The target is a putative polyhydroxyalkanoic acid system protein from Nannocystis.

Target sequence: MPKINLSRNHSLEPAVIKERITTLGAKLQEKYQAKTSWADDRTLNVKGTGVEGKLVISDNKVDVNLDLGFMLTPLKGKIEETLGKELEKLTAAS

Starting minibinder sequence: SEERRELRRKLRIAAEVFRKFARKYRDARVLGAFAMLQFIYVILGVPEELFEALFRHLREDGGFSRREVEDFRRLLEEFVRRVKQ

Predicted structure:
Amino acid sequence: MPKINLSRNHSLEPAVIKERITTLGAKLQEKYQAKTSWADDRTLNVKGTGVEGKLVISDNKVDVNLDLGFMLTPLKGKIEETLGKELEKLTAAS
Amino acid sequence: SEERRELRRKLRIAAEVFRKFARKYRDARVLGAFAMLQFIYVILGVPEELFEALFRHLREDGGFSRREVEDFRRLLEEFVRRVKQ
């Protein structure tokens, strides 16, 4: 079972990064039919067709941990690349 | 919106093609693979060219028979053809 683990540094205030991750959650629901739910103030659970995982906010970084189901295994590289670009945008200082 | 209308069109086609190929099978794994292939194409936007790796994966690692994978390929081909019409 392949895994995707990404981490990006950020220097954003807690409310800012949480708002950006909330916006990302809405995009995942609209574009990819994935369901998201906050487990606590720092952990967004993500469950989509063939993928399950979480985004975790720390003071200075965001971590993404996904488990890919059998059917998405050959697509790991594409998913990782796309997610990495999204995470870079999400953590960018403004 | 135009994007929503186009998605609804593709999902209608997906349901029709699924029903055609799913009639041969009662195995939930096979039915799930049919639906997942259509999801990968329409929702995840994976181009048709990348599906050979998926078919190989289904055959080699998924425990699906040669006949089943042939039907997966036929389903995708018909689905893509109808979407492009």

All structures and binding outcomes described here are computed predictions, not measurements.

## Step 1: Met36Ser and Ile40Trp

Introducing Met36Ser and Ile40Trp into the starting design, the first parent, causes a large regression in predicted binding. In the parent's second helix, Met36 rests against target Thr49, Met71 and Leu72, and Ile40 against target Leu72 and Leu75. The variant cannot be placed reliably on the target. Serine may remove nonpolar contact and tryptophan may crowd the site, but their effects cannot be separated.

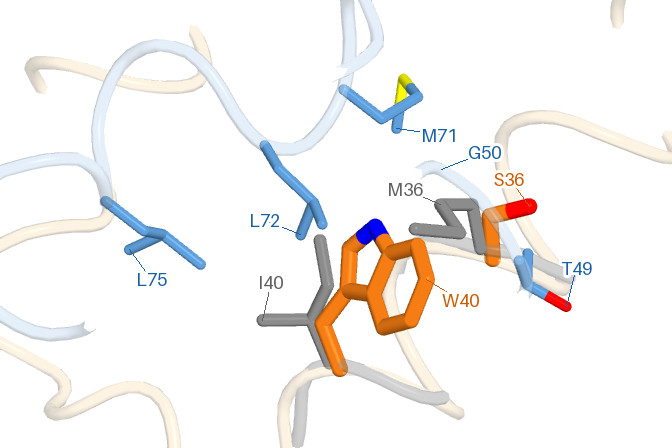
Met36Ser and Ile40Trp are shown with old side chains in gray, new ones in orange, and target Thr49, Gly50, Met71, Leu72 and Leu75 in blue. Throughout, dashed lines are the polar contacts of just the one model drawn; only those that persist from model to model count as bonds in the text.

## Step 2: His57Arg

There is reason to expect that His57Arg makes binding much weaker. His57, in the binder's third helix, hydrogen-bonds to the backbone of target Phe70 and contacts that residue, Thr73 and Pro74. With arginine, no dependable complex emerges, which suggests that a long, charged side chain cannot reproduce the fit of the compact ring.

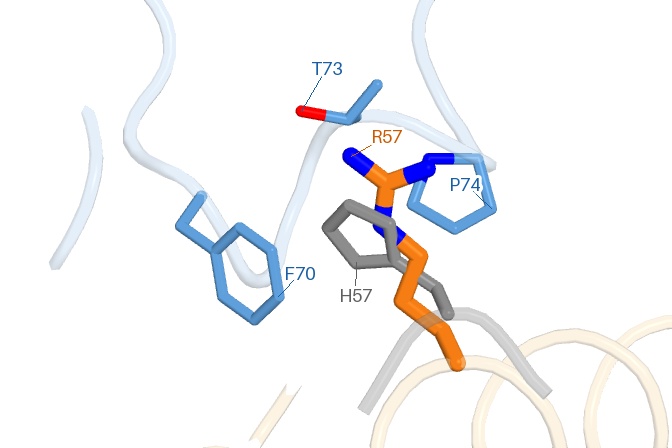
His57Arg is shown beside target Phe70, Thr73 and Pro74.

## Step 3: Phe39Trp and Leu58Lys

For predicted binding, Phe39Trp with Leu58Lys is highly detrimental. The parent's Phe39 lies against target Thr49, and its Leu58 against target Phe70 and Met71, whereas the variant's placement is uncertain. Either the larger ring or the new charge beside hydrophobic residues could be responsible.

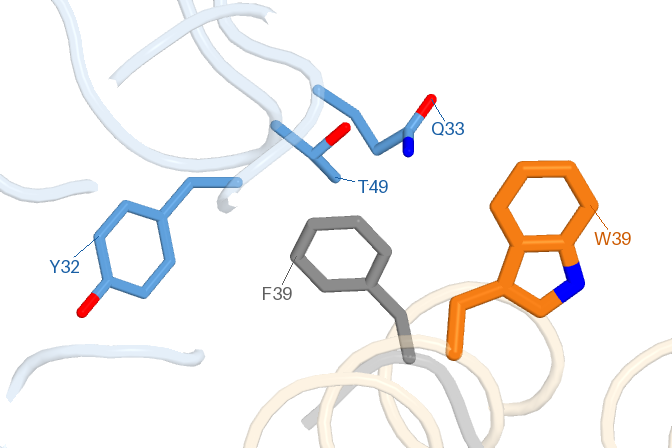
Phe39Trp is overlaid on the parent's pose near target Tyr32, Gln33 and Thr49.

## Step 4: Gly62Phe

Much weaker binding is computed for Gly62Phe. Gly62 sits in a binder loop and only grazes target Phe70. A ring might extend that contact, but the variant has no well-defined binding mode. The loop may need the backbone freedom of glycine, or lack room for a large side chain.

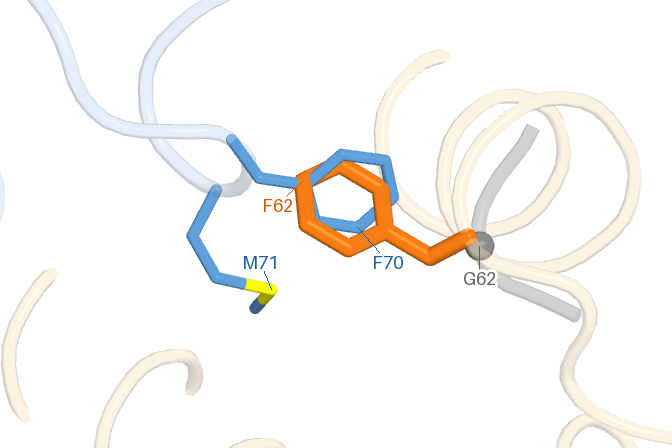
Gly62Phe is overlaid on the parent's pose near target Phe70 and Met71.

## Step 5: Ala33Gln and Leu54Met

For the binder carrying Ala33Gln and Leu54Met, modelled association is strongly disfavored relative to the parent. Binder Ala33, in helix 2, brushes target Met71, while binder Leu54, in helix 3, leans on target Pro74. Both replacements are longer and more flexible, but without a trustworthy model of the complex the cause remains open.

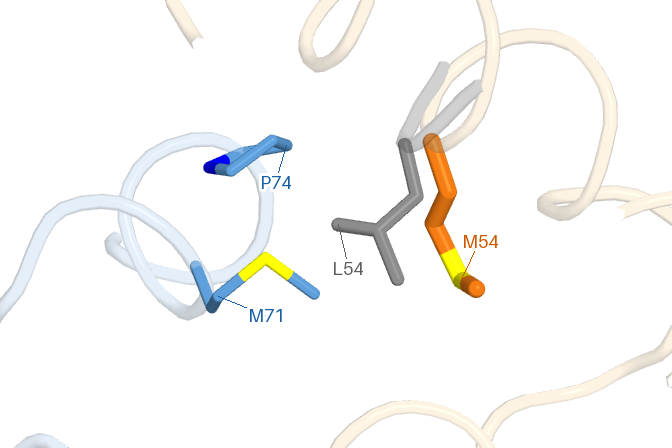
Leu54Met is overlaid on the parent's pose near target Met71 and Pro74.

## Step 6: Leu44Asp

Leu44Asp marks a regression from the parent in predicted binding. Leu44, in the binder's second helix, contacts target Tyr32, and the aspartate variant does not dock convincingly. A short carboxylate, costly to remove from water, is probably a poor partner for this aromatic surface.

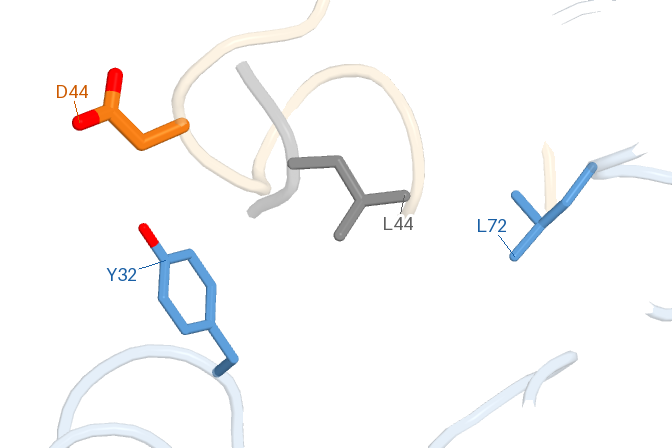
Leu44Asp is shown with target Tyr32 and Leu72.

## Step 7: Phe39Leu and Asp61Gly

Together, Phe39Leu and Asp61Gly are expected to make binding far weaker. In the parent, Phe39 meets target Thr49 and Asp61 meets target Phe70; the variant's contacts cannot be assigned. Both mutations shrink a contacting side chain, and glycine may also loosen helix 3, so neither can be singled out.

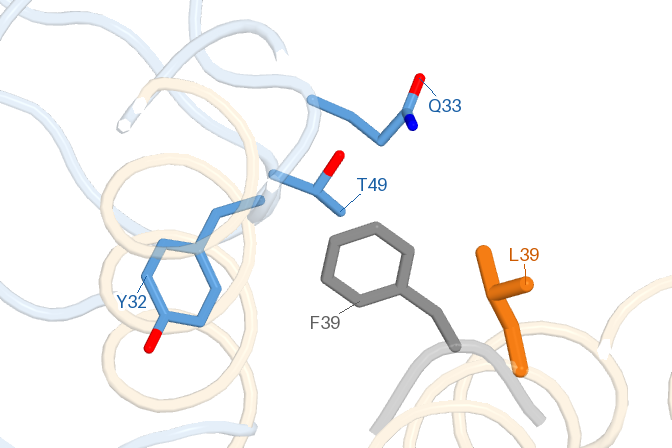
Phe39Leu is overlaid on the parent's pose near target Tyr32, Gln33 and Thr49.

## Step 8: Met36Tyr and His57Gln

The pairing of Met36Tyr and His57Gln is severely detrimental to computed binding. It replaces the flexible methionine lying across target Thr49, Met71 and Leu72, along with the histidine bonded to the backbone of target Phe70. No reliable arrangement results. Tyrosine may be too bulky, and glutamine, although able to hydrogen-bond, lacks a ring. The starting design remains the parent.

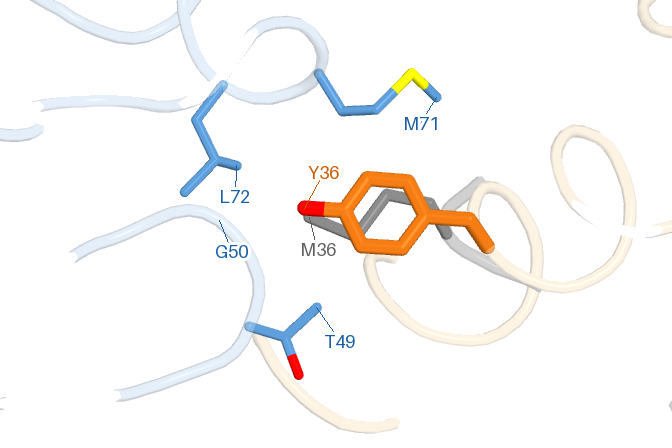
Met36Tyr is shown among target Thr49, Gly50, Met71 and Leu72.

## Step 9: Leu50Asp and Arg66Glu

Much tighter binding is computed for Leu50Asp with Arg66Glu. Leu50, in the binder's third helix, has no lasting contact with the target, whereas Asp50 lies against target Lys78 and forms a salt bridge with it. Binder position 66, in helix 4, makes no consistent contact before or after, and binder Leu58 loses its contact with target Phe70. The new charge pair is a plausible source of the gain, but neither mutation is tested alone. Both are carried forward in the new parent.

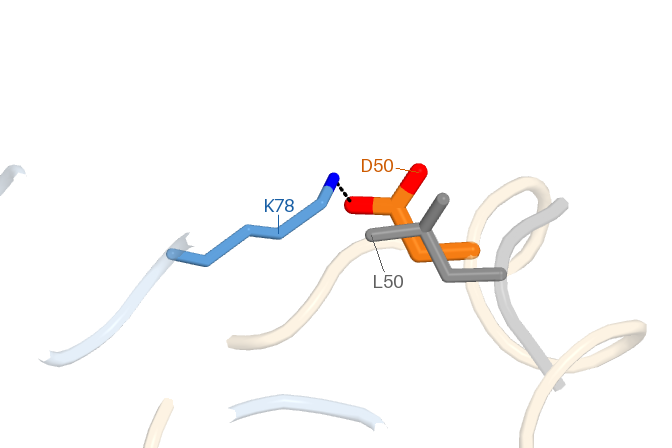
Leu50Asp is shown beside target Lys78.

## Step 10: Leu54Tyr

With Leu54Tyr, predicted association is strongly disfavored relative to the new parent. The leucine contacts target Pro74, and the tyrosine reaches both Pro74 and Leu75. These contacts do not explain the loss, and they show that touching more of the target need not improve a design.

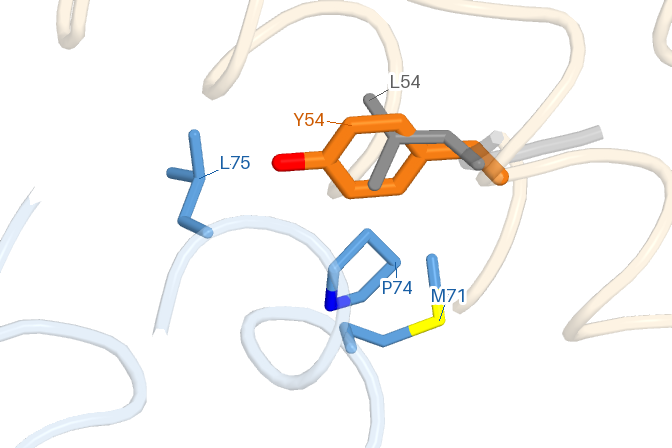
Leu54Tyr is shown with target Met71, Pro74 and Leu75.

## Step 11: Leu44Tyr

Leu44Tyr is a large improvement on the parent in predicted binding. In this parent, Leu44 only skims target Tyr32 and Leu72. Tyrosine settles against both, reaches target Thr49 and hydrogen-bonds to its backbone, while binder Leu54 gains contact with target Leu75. Unlike the aspartate tried earlier, tyrosine offers a broad ring with a polar group at its far end, a combination that appears to suit this site. The variant becomes the parent.

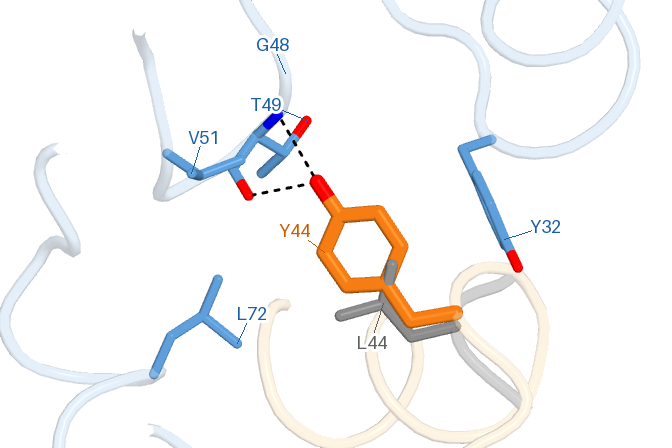
Leu44Tyr is shown among target Tyr32, Gly48, Thr49, Val51 and Leu72.

## Step 12: Tyr44Phe

There is reason to expect that Tyr44Phe greatly weakens binding. The ring still meets target Tyr32 and Leu72, but both the contact and the hydrogen bond with target Thr49 disappear, and binder Leu54 parts from target Leu75. Because the mutation removes only the hydroxyl, it points to that group, and probably its hydrogen bond, as central to the value of tyrosine.

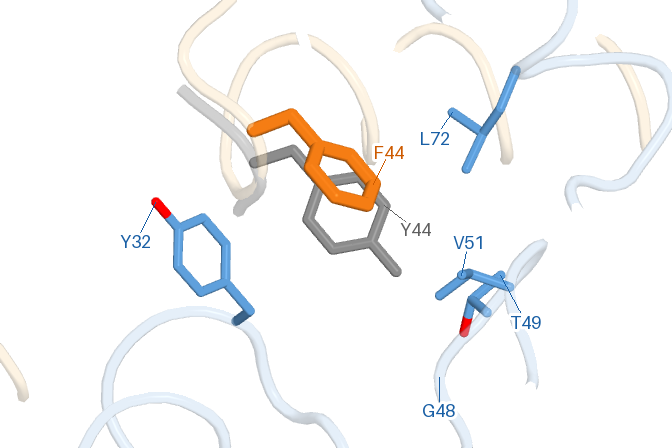
Tyr44Phe is shown among target Tyr32, Gly48, Thr49, Val51 and Leu72.

## Step 13: Leu37Ile and Leu58Tyr

For modelled binding, Leu37Ile with Leu58Tyr is highly detrimental. Both parent leucines contact target Met71. Binder Tyr58 keeps that contact, hydrogen-bonds to the same residue's backbone and reaches target Phe70, but binder Ile37 no longer engages the target consistently. Packing is also lost between binder Met36 and target Leu72, and between binder Asp50 and target Lys78. These losses may outweigh the new bond, though neither mutation can be blamed alone.

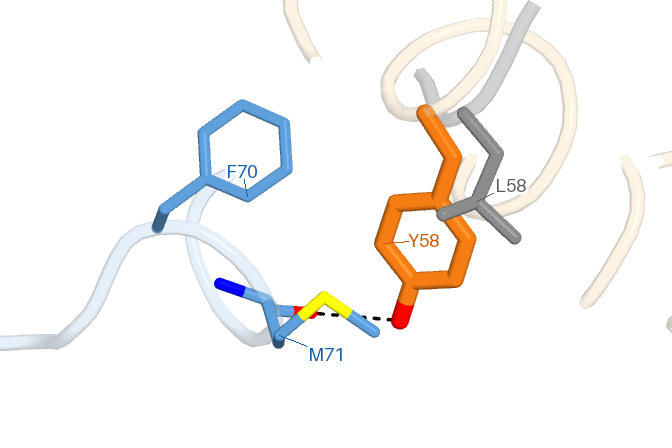
Leu58Tyr is shown beside target Phe70 and Met71.

## Step 14: His57Ile

Far weaker binding is computed for His57Ile. An isoleucine side chain cannot supply the hydrogen bond to the backbone of target Phe70, and the variant finds no convincing position. Taken with the arginine result and the less conclusive glutamine one, this suggests that the site needs both the shape and the polarity of histidine.

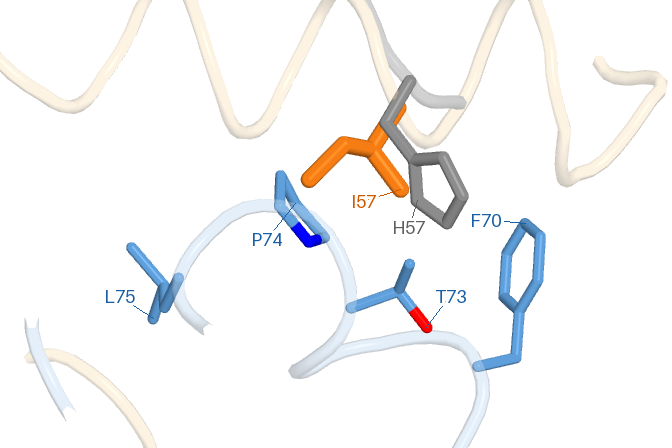
His57Ile is overlaid on the parent's pose near target Phe70, Thr73, Pro74 and Leu75.

## Step 15: Ala53Tyr

For the binder carrying Ala53Tyr, association is predicted to be much less favorable than for the parent. Ala53, in the binder's third helix, makes only glancing contact with target Pro74, and with tyrosine the geometry of the complex becomes uncertain. A small residue may be what allows this helix to approach closely.

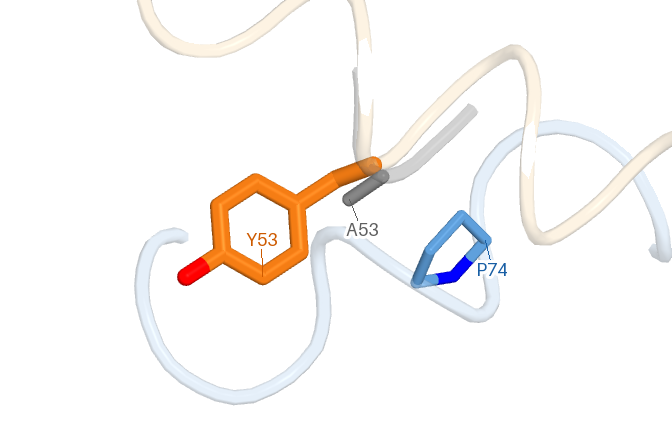
Ala53Tyr is overlaid on the parent's pose near target Pro74.

## Step 16: Val46Tyr

Val46Tyr brings a large regression in computed binding. Either residue at this binder loop position contacts target Leu75, but the surroundings change. Binder Pro47 now packs against target Lys78 while binder Asp50 ceases to, and binder Leu54 loses target Pro74 and Leu75. The added bulk appears to disturb the seating of helix 3.

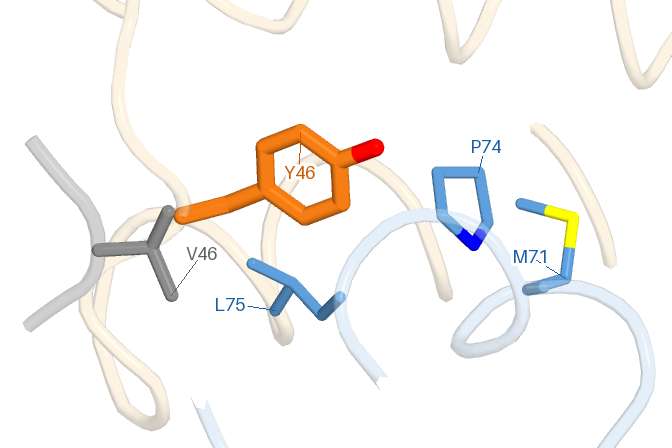
Val46Tyr is shown with target Met71, Pro74 and Leu75.

## Step 17: Leu37Glu and Val46Met

Leu37Glu and Val46Met together are expected to make binding much weaker. Binder Glu37 scarcely reaches target Met71, against which the leucine rested, while binder Met46 retains the contact with target Leu75. Binder Ile40 and Leu58 gain contacts with target Met71 and Phe70, respectively, but packing is lost between binder Asp50 and target Lys78 and between binder Leu54 and target Leu75. A charge beside a nonpolar residue, a larger loop side chain, or both may be responsible.

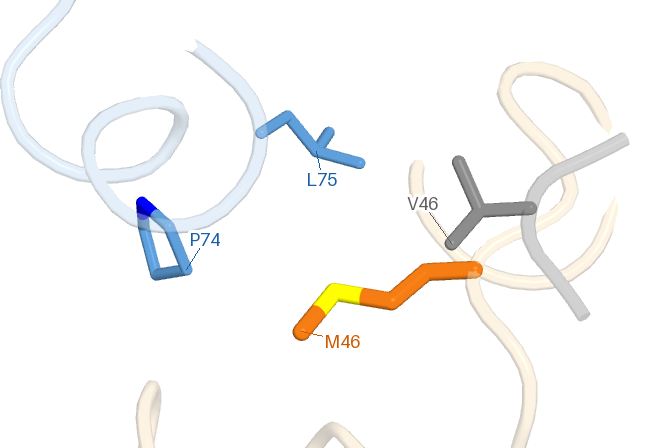
Val46Met is shown beside target Pro74 and Leu75.

## Step 18: Phe39Val

For predicted binding, Phe39Val is strongly detrimental. Valine contacts target Thr49 just as phenylalanine does, so the contacts alone give no explanation. Its smaller surface, or the reluctance of β-branched residues to adopt a helix, may contribute.

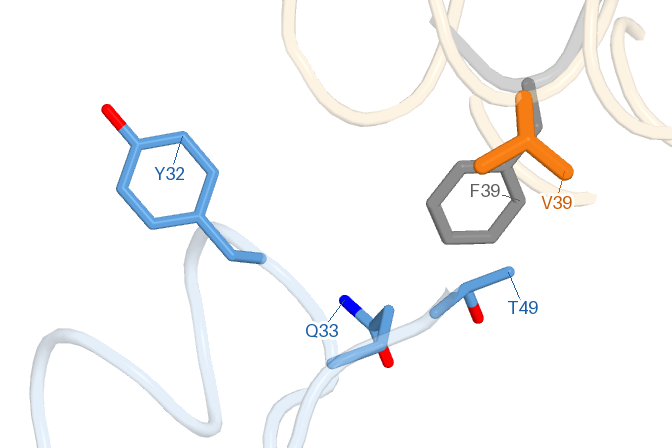
Phe39Val is shown with target Tyr32, Gln33 and Thr49.

## The resulting design

The best design is that of step 11. It carries Leu44Tyr, Leu50Asp and Arg66Glu, has a confidently modelled interface, and is predicted to bind far better than the starting design.

Final sequence: SEERRELRRKLRIAAEVFRKFARKYRDARVLGAFAMLQFIYVIYGVPEEDFEALFRHLREDGGFSEREVEDFRRLLEEFVRRVKQ

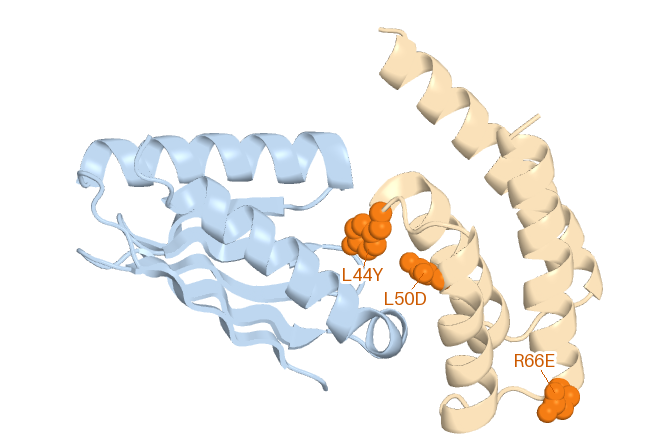
The final complex is shown with the target in pale blue, the binder in pale orange, and the side chains that differ from the start as orange spheres.

The predictions favor a largely hydrophobic binder face spanning helices 2 and 3. On helix 2, Ala33, Met36, Leu37 and Ile40 together cover target Met71 and Leu72, Phe39 meets target Thr49, and Ile43 meets target Tyr32 and Gln33. Binder Val46 and Leu54 supply modest aliphatic side chains around target Pro74 and Leu75, while binder Leu58 and Asp61 contact target Met71 and Phe70, respectively.

They also favor well-placed polar groups: tyrosine at binder position 44 for the backbone of target Thr49, and histidine at 57 for the backbone of target Phe70. Aspartate at binder position 50 pairs with target Lys78, although its benefit is seen only alongside Arg66Glu.

The changes to avoid, on these predictions, are removing the binder's Tyr44 hydroxyl, replacing its His57, reducing its Phe39 to valine, and placing large aromatic residues at its positions 46, 53, 54 or 62. Charges in place of the binder's contacting leucines also look unfavorable, directly at 44 and, less certainly, in paired mutations at 37 and 58.